The target was a GPW/gp25 family protein from Acidobacteriota, possibly a single domain of it.

Target sequence: MQSIAFPMRLQENGLLLRDDKIASLIALLQMMARTPAGSWTACPTFGLRDLFENSRQRADVARLAALRINETFEDLGIDGYTVTEIVREISPGRETDTYSITLENTANTETFTTYVAHEQ

Starting minibinder sequence: GIYIEPNDVEFYSFRAKKGPLITSIAYYEGKEYWIPIFIDYDEDDENYNNYTISVYYEDDSEEYKEIAEEVIKLLQ

All structures and effects on binding described here came from computational prediction, and none was measured.

## Trial 1: R15K and T23P

The binder with R15K and T23P was predicted to underperform the running best, at this point the starting design. Binder R15 had grazed target L76, and T23, in the second strand, had rested against target M31. The variant could not be placed reliably on the target. Proline lacks the backbone NH used in strand pairing, making T23P a plausible but unproven cause.

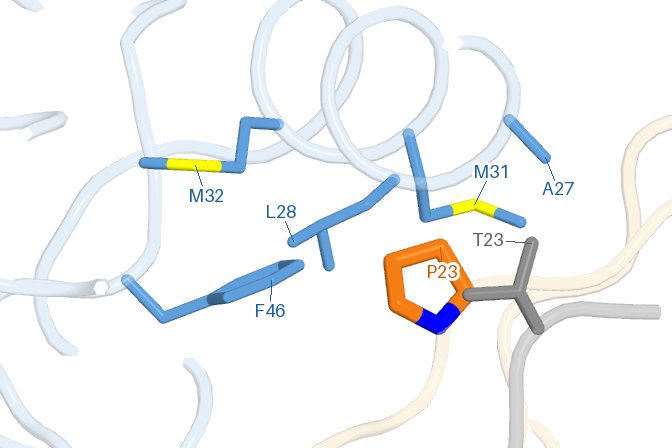
T23P overlaid on the earlier pose near target A27, L28 and M31, with the old side chain gray, the new one orange and target residues blue. Each close-up shows one of several predicted models, with close polar atoms joined by dashes; the discussion ignores those that don't recur across predictions.

## Trial 2: S13L

With S13L, predicted affinity held about level. The serine, in the binder's first strand, had brushed target L17, while the leucine made no consistent contact. A larger hydrophobic side chain usually needs a surface to bury against, and this one apparently found none. The replacement was not kept.

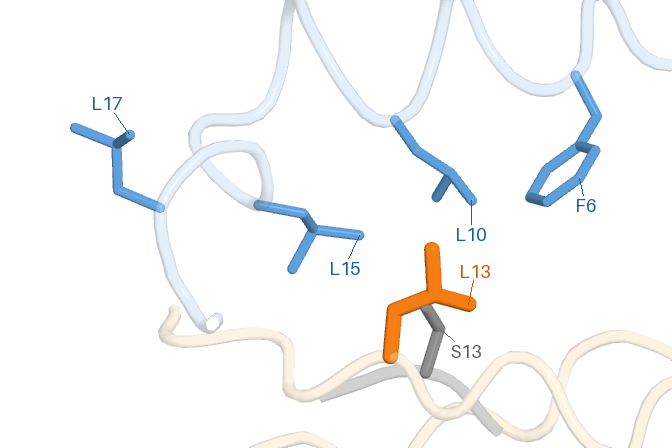
S13L with target F6, L10, L15 and L17.

## Trial 3: F38M

Computed against the running best, F38M was about flat for binding. In the third strand, binder F38 had lain against target W40 and F46, and methionine retained only W40. The binder shifted, bringing its K17 to target E74 and L76 but costing its Y56 a hydrogen bond to target R49. Gains and losses may have offset each other, and phenylalanine stayed.

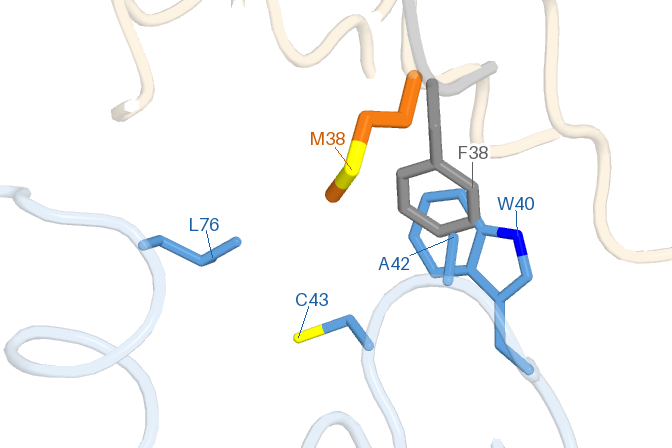
F38M near target W40, A42 and C43, with the old binder overlaid on the new pose.

## Trial 4: Y12D and E58Y

The variant carrying Y12D and E58Y was predicted to destabilize binding. Binder Y12 had spread across target R18, A23, S24 and A27, and the loop residue E58 had formed a salt bridge with target R34. No dependable binding pose emerged. Losing either the broad aromatic surface or the charge pair could have been responsible.

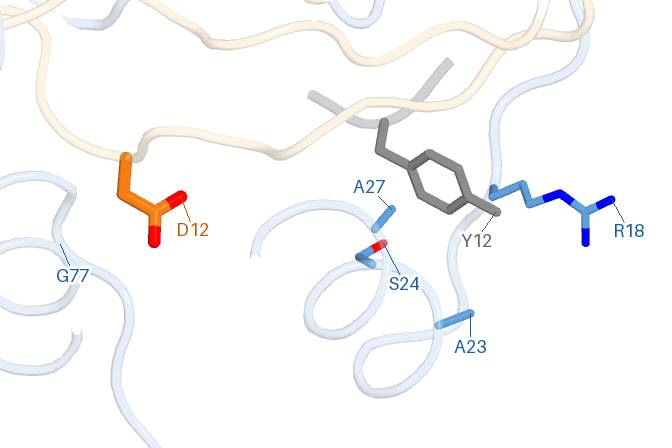
Y12D overlaid on the earlier pose near target R18, A23, S24 and A27.

## Trial 5: T23A and N49D

T23A and N49D, applied together, yielded a binder predicted to be tighter. Alanine touched target M31 more lightly than threonine had, and binder position 49, in a loop, had no persistent contact before or after. As the pose moved, binder A16 reached target A42 and binder F14 left target I78. A smaller residue at 23 may have let the sheet settle differently, but neither replacement was tested alone. This variant became the running best.

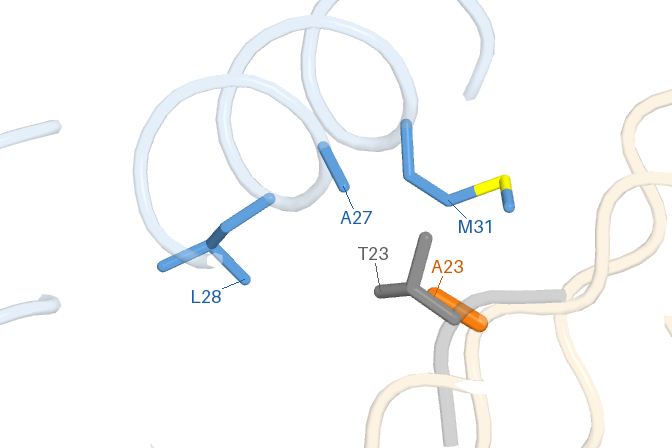
T23A with target A27, L28 and M31.

## Trial 6: F11H and I35Y

The binder with F11H and I35Y fell far short of the running best in predicted binding, and its placement was uncertain. In the running best, binder F11 had no stable target contact and I35 only skimmed target M31, so the contacts did not explain the loss. Both replacements put more polar side chains into strands, which might have disturbed the binder's own packing.

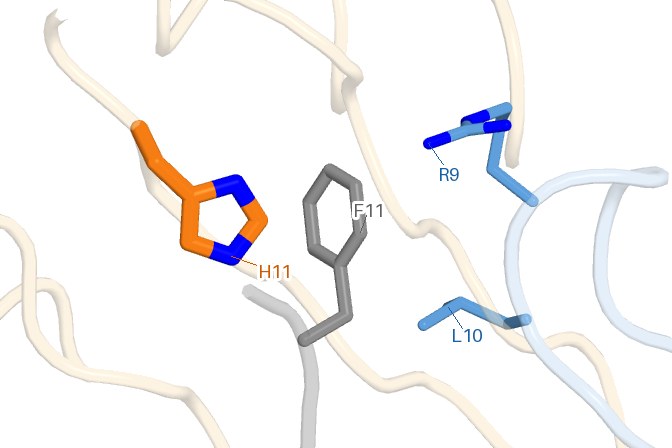
F11H overlaid on the earlier pose near target R9 and L10.

## Trial 7: R15K

As a result of R15K, predicted affinity increased. The binder's arginine had leaned on target S3, whereas the lysine, with the same charge and a smaller tip, just reached target L76. So faint a contact offered little explanation for the gain. The result did point toward T23P as the problem in trial 1, although the surrounding design had since changed. R15K joined T23A and N49D in the running best.

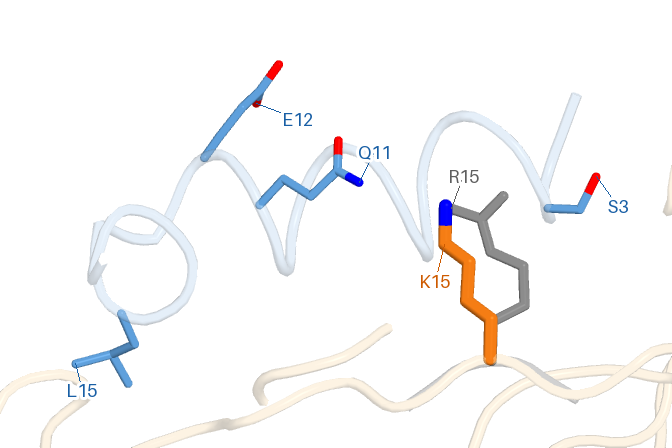
R15K with target S3, Q11, E12 and L15.

## Trial 8: F11Y and E58D

Compared with the running best, F11Y with E58D was computed to be strongly negative for binding, and gave no trustworthy pose. Binder F11 had by now settled against target L10 and L15, while E58 had its salt bridge to target R34 and a backbone hydrogen bond to target R49. Both replacements were conservative, yet a hydroxyl can be costly among leucines, and aspartate keeps glutamate's charge with less reach. Either could have mattered.

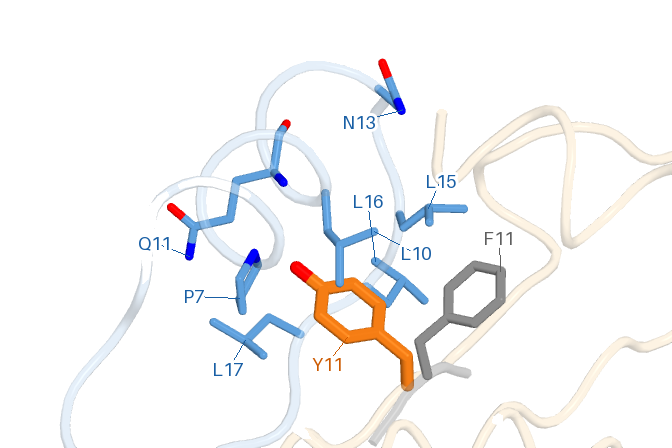
F11Y with target L10, L15, L16 and L17.

## Trial 9: P36Y and F38Y

The variant with P36Y and F38Y was predicted to be highly destabilizing for binding. Binder P36 had sat against target M31, and F38 against target S39, W40 and F46. The variant found no convincing position on the target. Two tyrosines added bulk and polarity to the same face of the third strand, possibly more than this largely hydrophobic patch could accommodate.

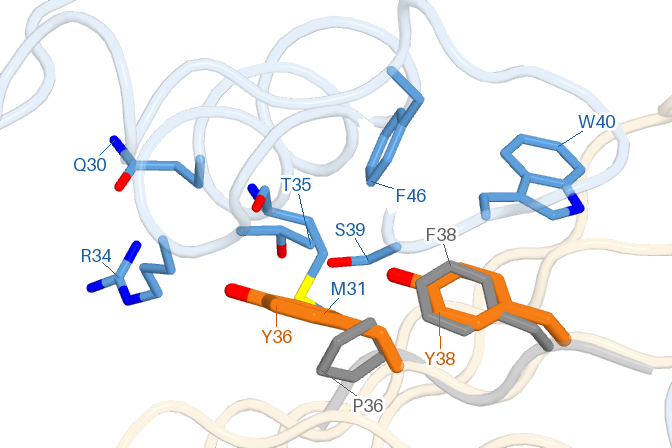
P36Y and F38Y overlaid on the earlier pose near target M31, S39, W40 and F46.

## Trial 10: Y48T and D49E

Y48T with D49E yielded a much looser binder in the prediction. In this binder loop, Y48 had made no lasting contact and D49 had flanked target M1 and Q2. Afterward, T48 brushed target I4 and A5, and E49 brushed target S3. These marginal contacts with the target's N-terminus did not account for so large a drop.

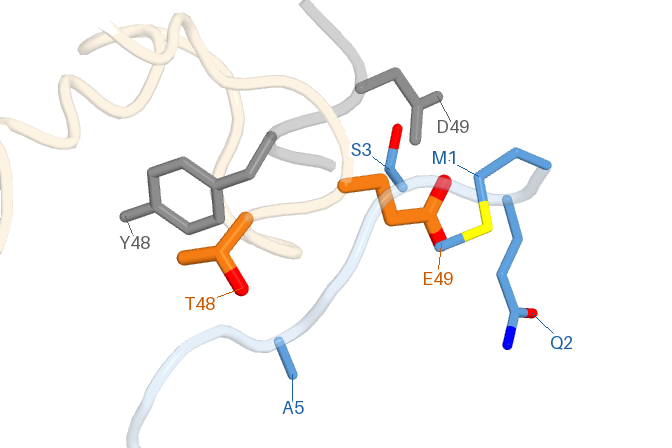
Y48T and D49E with target M1, Q2, S3 and A5.

## Trial 11: I22L and Y41F

The binder with I22L and Y41F was predicted to underperform the running best by a wide margin. Binder I22 had nestled against target L10, and Y41 had lightly touched target F6 and P7. Neither new side chain kept those contacts, and binder L75 also lost target F6. Leucine branches differently from isoleucine and favors strands less, so shape may have counted here, though the missing tyrosine hydroxyl could also have contributed.

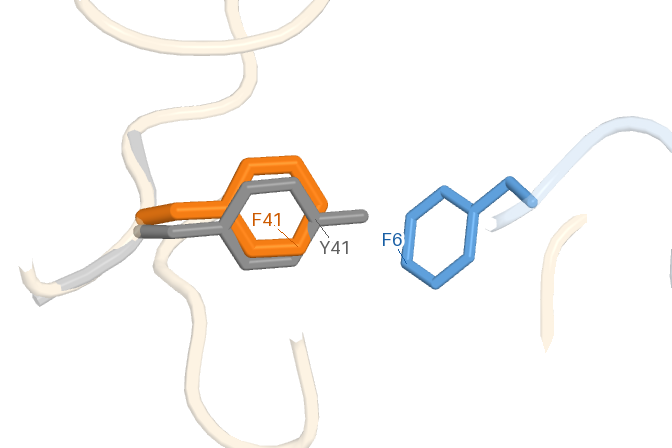
Y41F near target F6, with the old binder overlaid on the new pose.

## Trial 12: L21I and W34K

With L21I and W34K, predicted affinity decreased sharply, and the binding pose was left unresolved. Binder L21 had fitted against target W40 and F46, while W34 had covered Q30, M31 and R34 on a target helix. Lysine removed that broad ring and brought a positive charge toward an arginine. This seemed the harsher change, but L21I also reshaped a hydrophobic contact.

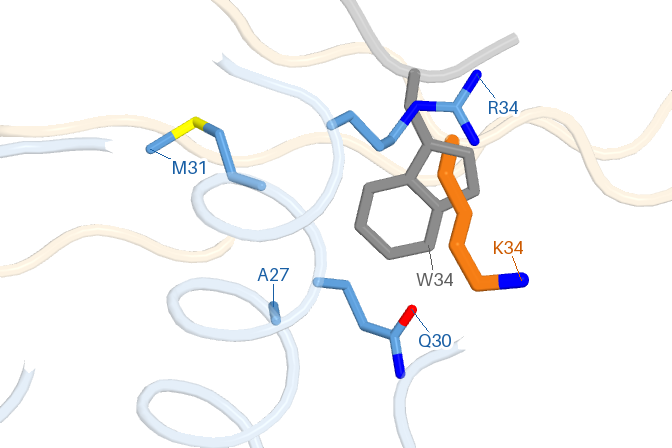
W34K with target A27, Q30, M31 and R34.

## Trial 13: F38L

Computed against the running best, F38L was negative for binding. Leucine kept target W40 and picked up target A42, but gave up the phenylalanine's contacts with target S39 and F46. The binder moved, and despite some new contacts, its A16 lost target W40 and its Y56 lost the hydrogen bond to target R49. Methionine had also let go of F46 without a net penalty, so that loss alone was probably not the cause. Its longer, flexible chain may have adapted better than leucine's.

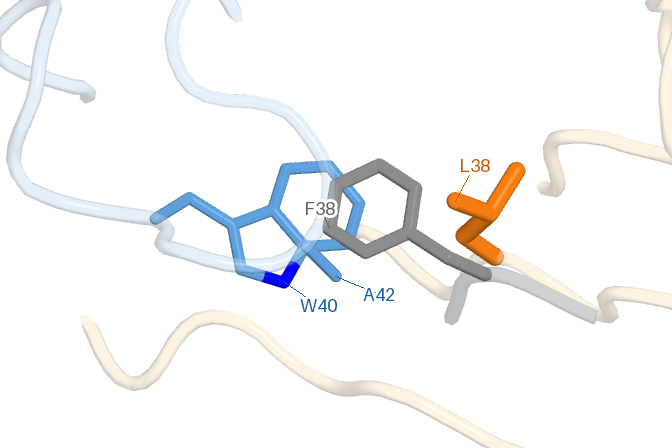
F38L near target W40 and A42, with the old binder overlaid on the new pose.

## Trial 14: P36M

The P36M variant was predicted to destabilize binding severely. Methionine still met target M31, as the binder's proline had. Farther away, binder I39 and L75 lost target F6, and binder E58 lost its backbone hydrogen bond to target R49. New contacts from binder P20 and I39 evidently did not compensate. The compact, rigid proline may have shaped the strand or left room for M31, which would also fit the result with tyrosine in trial 9.

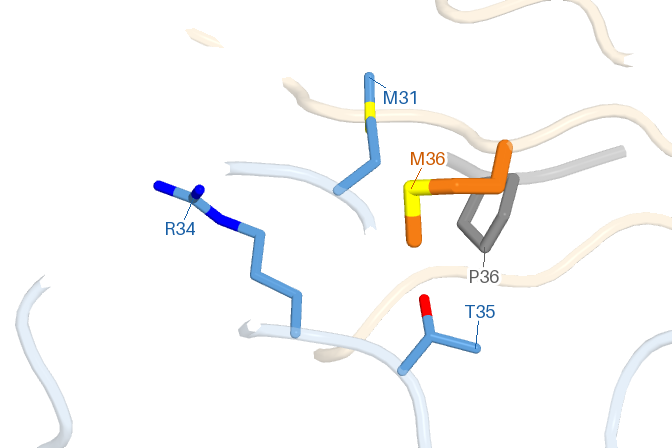
P36M with target M31, R34 and T35.

## Trial 15: A16V and E58R

A16V and E58R yielded a binder expected to be far looser, with no reliable placement on the target. Binder A16 had tucked against target W40, where valine may have been too bulky. E58R turned the partner of target R34 into a like charge. Every replacement of E58 so far had accompanied a predicted loss, though always alongside another change.

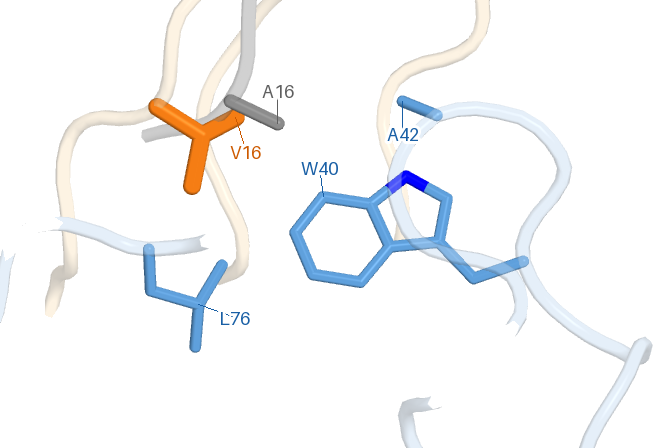
A16V with target W40, A42 and L76.

## Trial 16: F14A and F38M

The binder with F14A and F38M trailed the running best badly in the prediction, and could not be positioned with any certainty. Binder F14 had rested on target S24 and L28, and F38 on target S39, W40 and F46. Because F38M alone had been about neutral in the starting design, suspicion fell mainly on removing the ring at 14, although the two losses could have compounded.

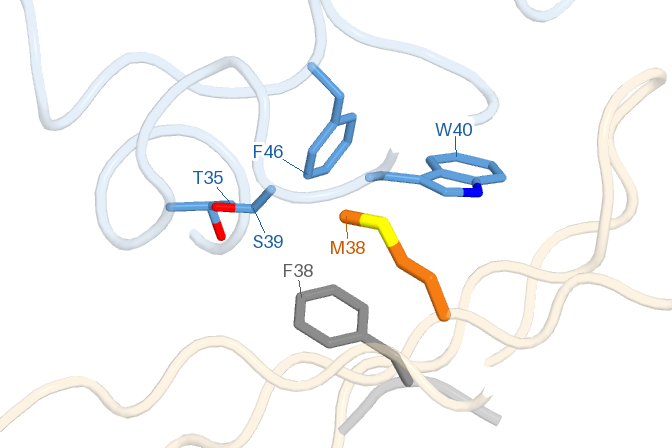
F38M with target T35, S39, W40 and F46.

## Trial 17: N47T

As a result of N47T, predicted affinity dropped steeply. Neither side chain at this binder loop position held a target contact. Elsewhere, binder F11 lost target L10 and binder L75 lost target F6, while binder P20 gained F6. Asparagine can adopt turn conformations that threonine disfavors, so the effect may have come indirectly through the shape of the loop.

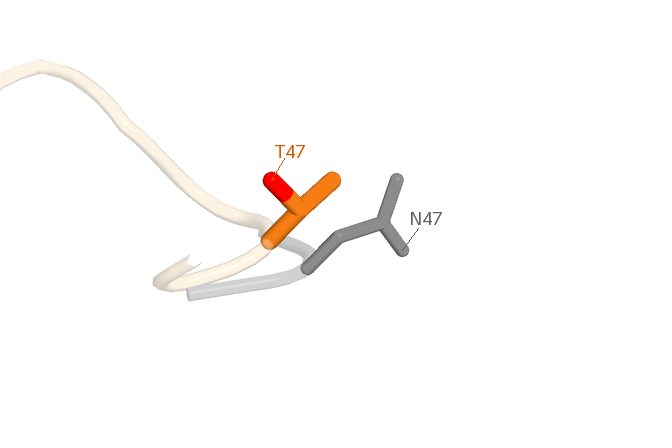
N47T with the old binder overlaid on the new pose and no target residue near enough to draw.

## Trial 18: F14N and P36H

Set against the running best, F14N with P36H was computed to be very unfavorable for binding, and produced no credible pose. Polar side chains replaced binder F14, which had covered target S24 and L28, and binder P36, which had met target M31. Since changing P36 alone had already proved costly in the predictions, this result said little about F14N by itself.

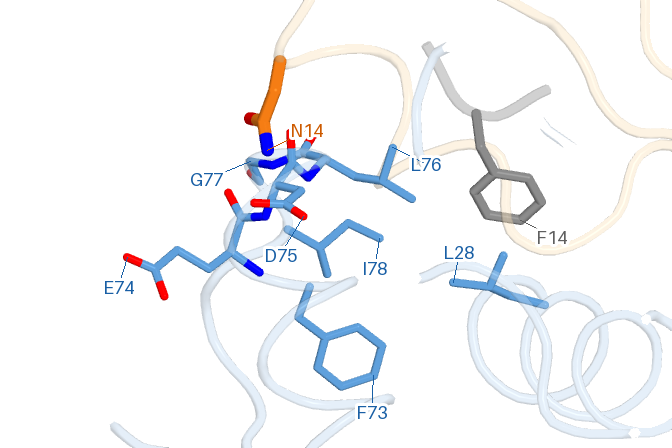
F14N overlaid on the earlier pose near target L28, L76 and I78.

## Trial 19: F14Y and P20V

The variant with F14Y and P20V was predicted to be strongly stabilizing for binding. Binder Y14 kept the ring against target L28 and added hydrogen bonds to the backbone of target S24 and L28. V20, like the proline before it, only grazed target W40. Binder F11 gained backbone-to-backbone hydrogen bonds with target L16 and R18, and binder I22 reached target F6.

Tyrosine plausibly helped by offering a hydroxyl while keeping the ring that alanine and asparagine lacked. Valine, which suits strands, may also have steadied the sheet, so the credit could not be divided. Both replacements were kept.

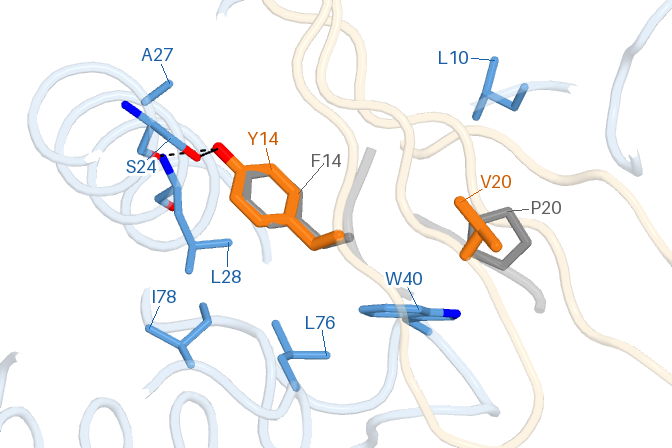
F14Y and P20V with target S24, A27, L28 and W40.

## What the predictions favored

The best design overall carried F14Y, R15K, P20V, T23A and N49D. It was predicted to bind far better than the starting design, and its interface was modelled with confidence.

Final sequence: GIYIEPNDVEFYSYKAKKGVLIASIAYYEGKEYWIPIFIDYDEDDENYDNYTISVYYEDDSEEYKEIAEEVIKLLQ

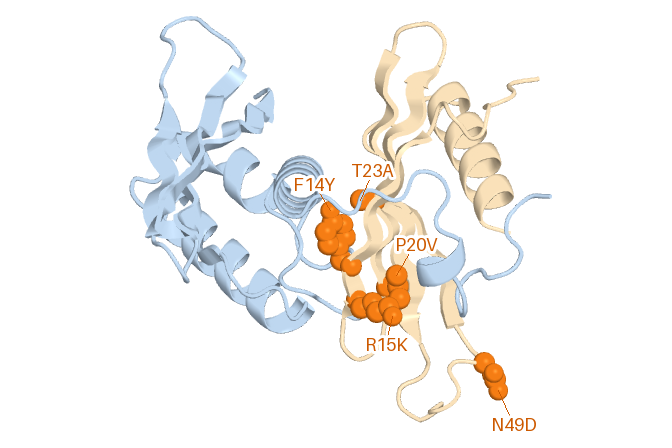
The final complex, with the target pale blue, the binder pale orange and side chains that differ from the start as orange spheres.

The predictions favored a binder sheet that laid aromatic side chains across the target's helical surface: Y12 over target A23, S24 and A27, Y14 on target L28, and W34 over target Q30, M31 and R34. Small residues suited binder positions 23 and 36 near target M31, with proline preferred at 36. Target W40 was met by binder A16, L21 and F38, and at 38 methionine was tolerated in the starting design while leucine later was not. Target F6, L10 and L15 drew further hydrophobic contacts from binder F11, I22, I39, I53, L74 and L75.

Polar contacts complemented this packing. Binder F11 paired its backbone with target L16 and R18, glutamates at binder positions 10 and 58 formed salt bridges with target R18 and R34, and binder D40 and Y56 hydrogen-bonded to target W40 and R49, respectively.

The clearest warnings, from single replacements, were against P36M, F38L and N47T, the last in a loop that scarcely met the target. Paired replacements argued more tentatively against removing the rings at binder positions 12, 14 and 34, making position 11 more polar, putting proline at 23, or changing the length or charge of E58.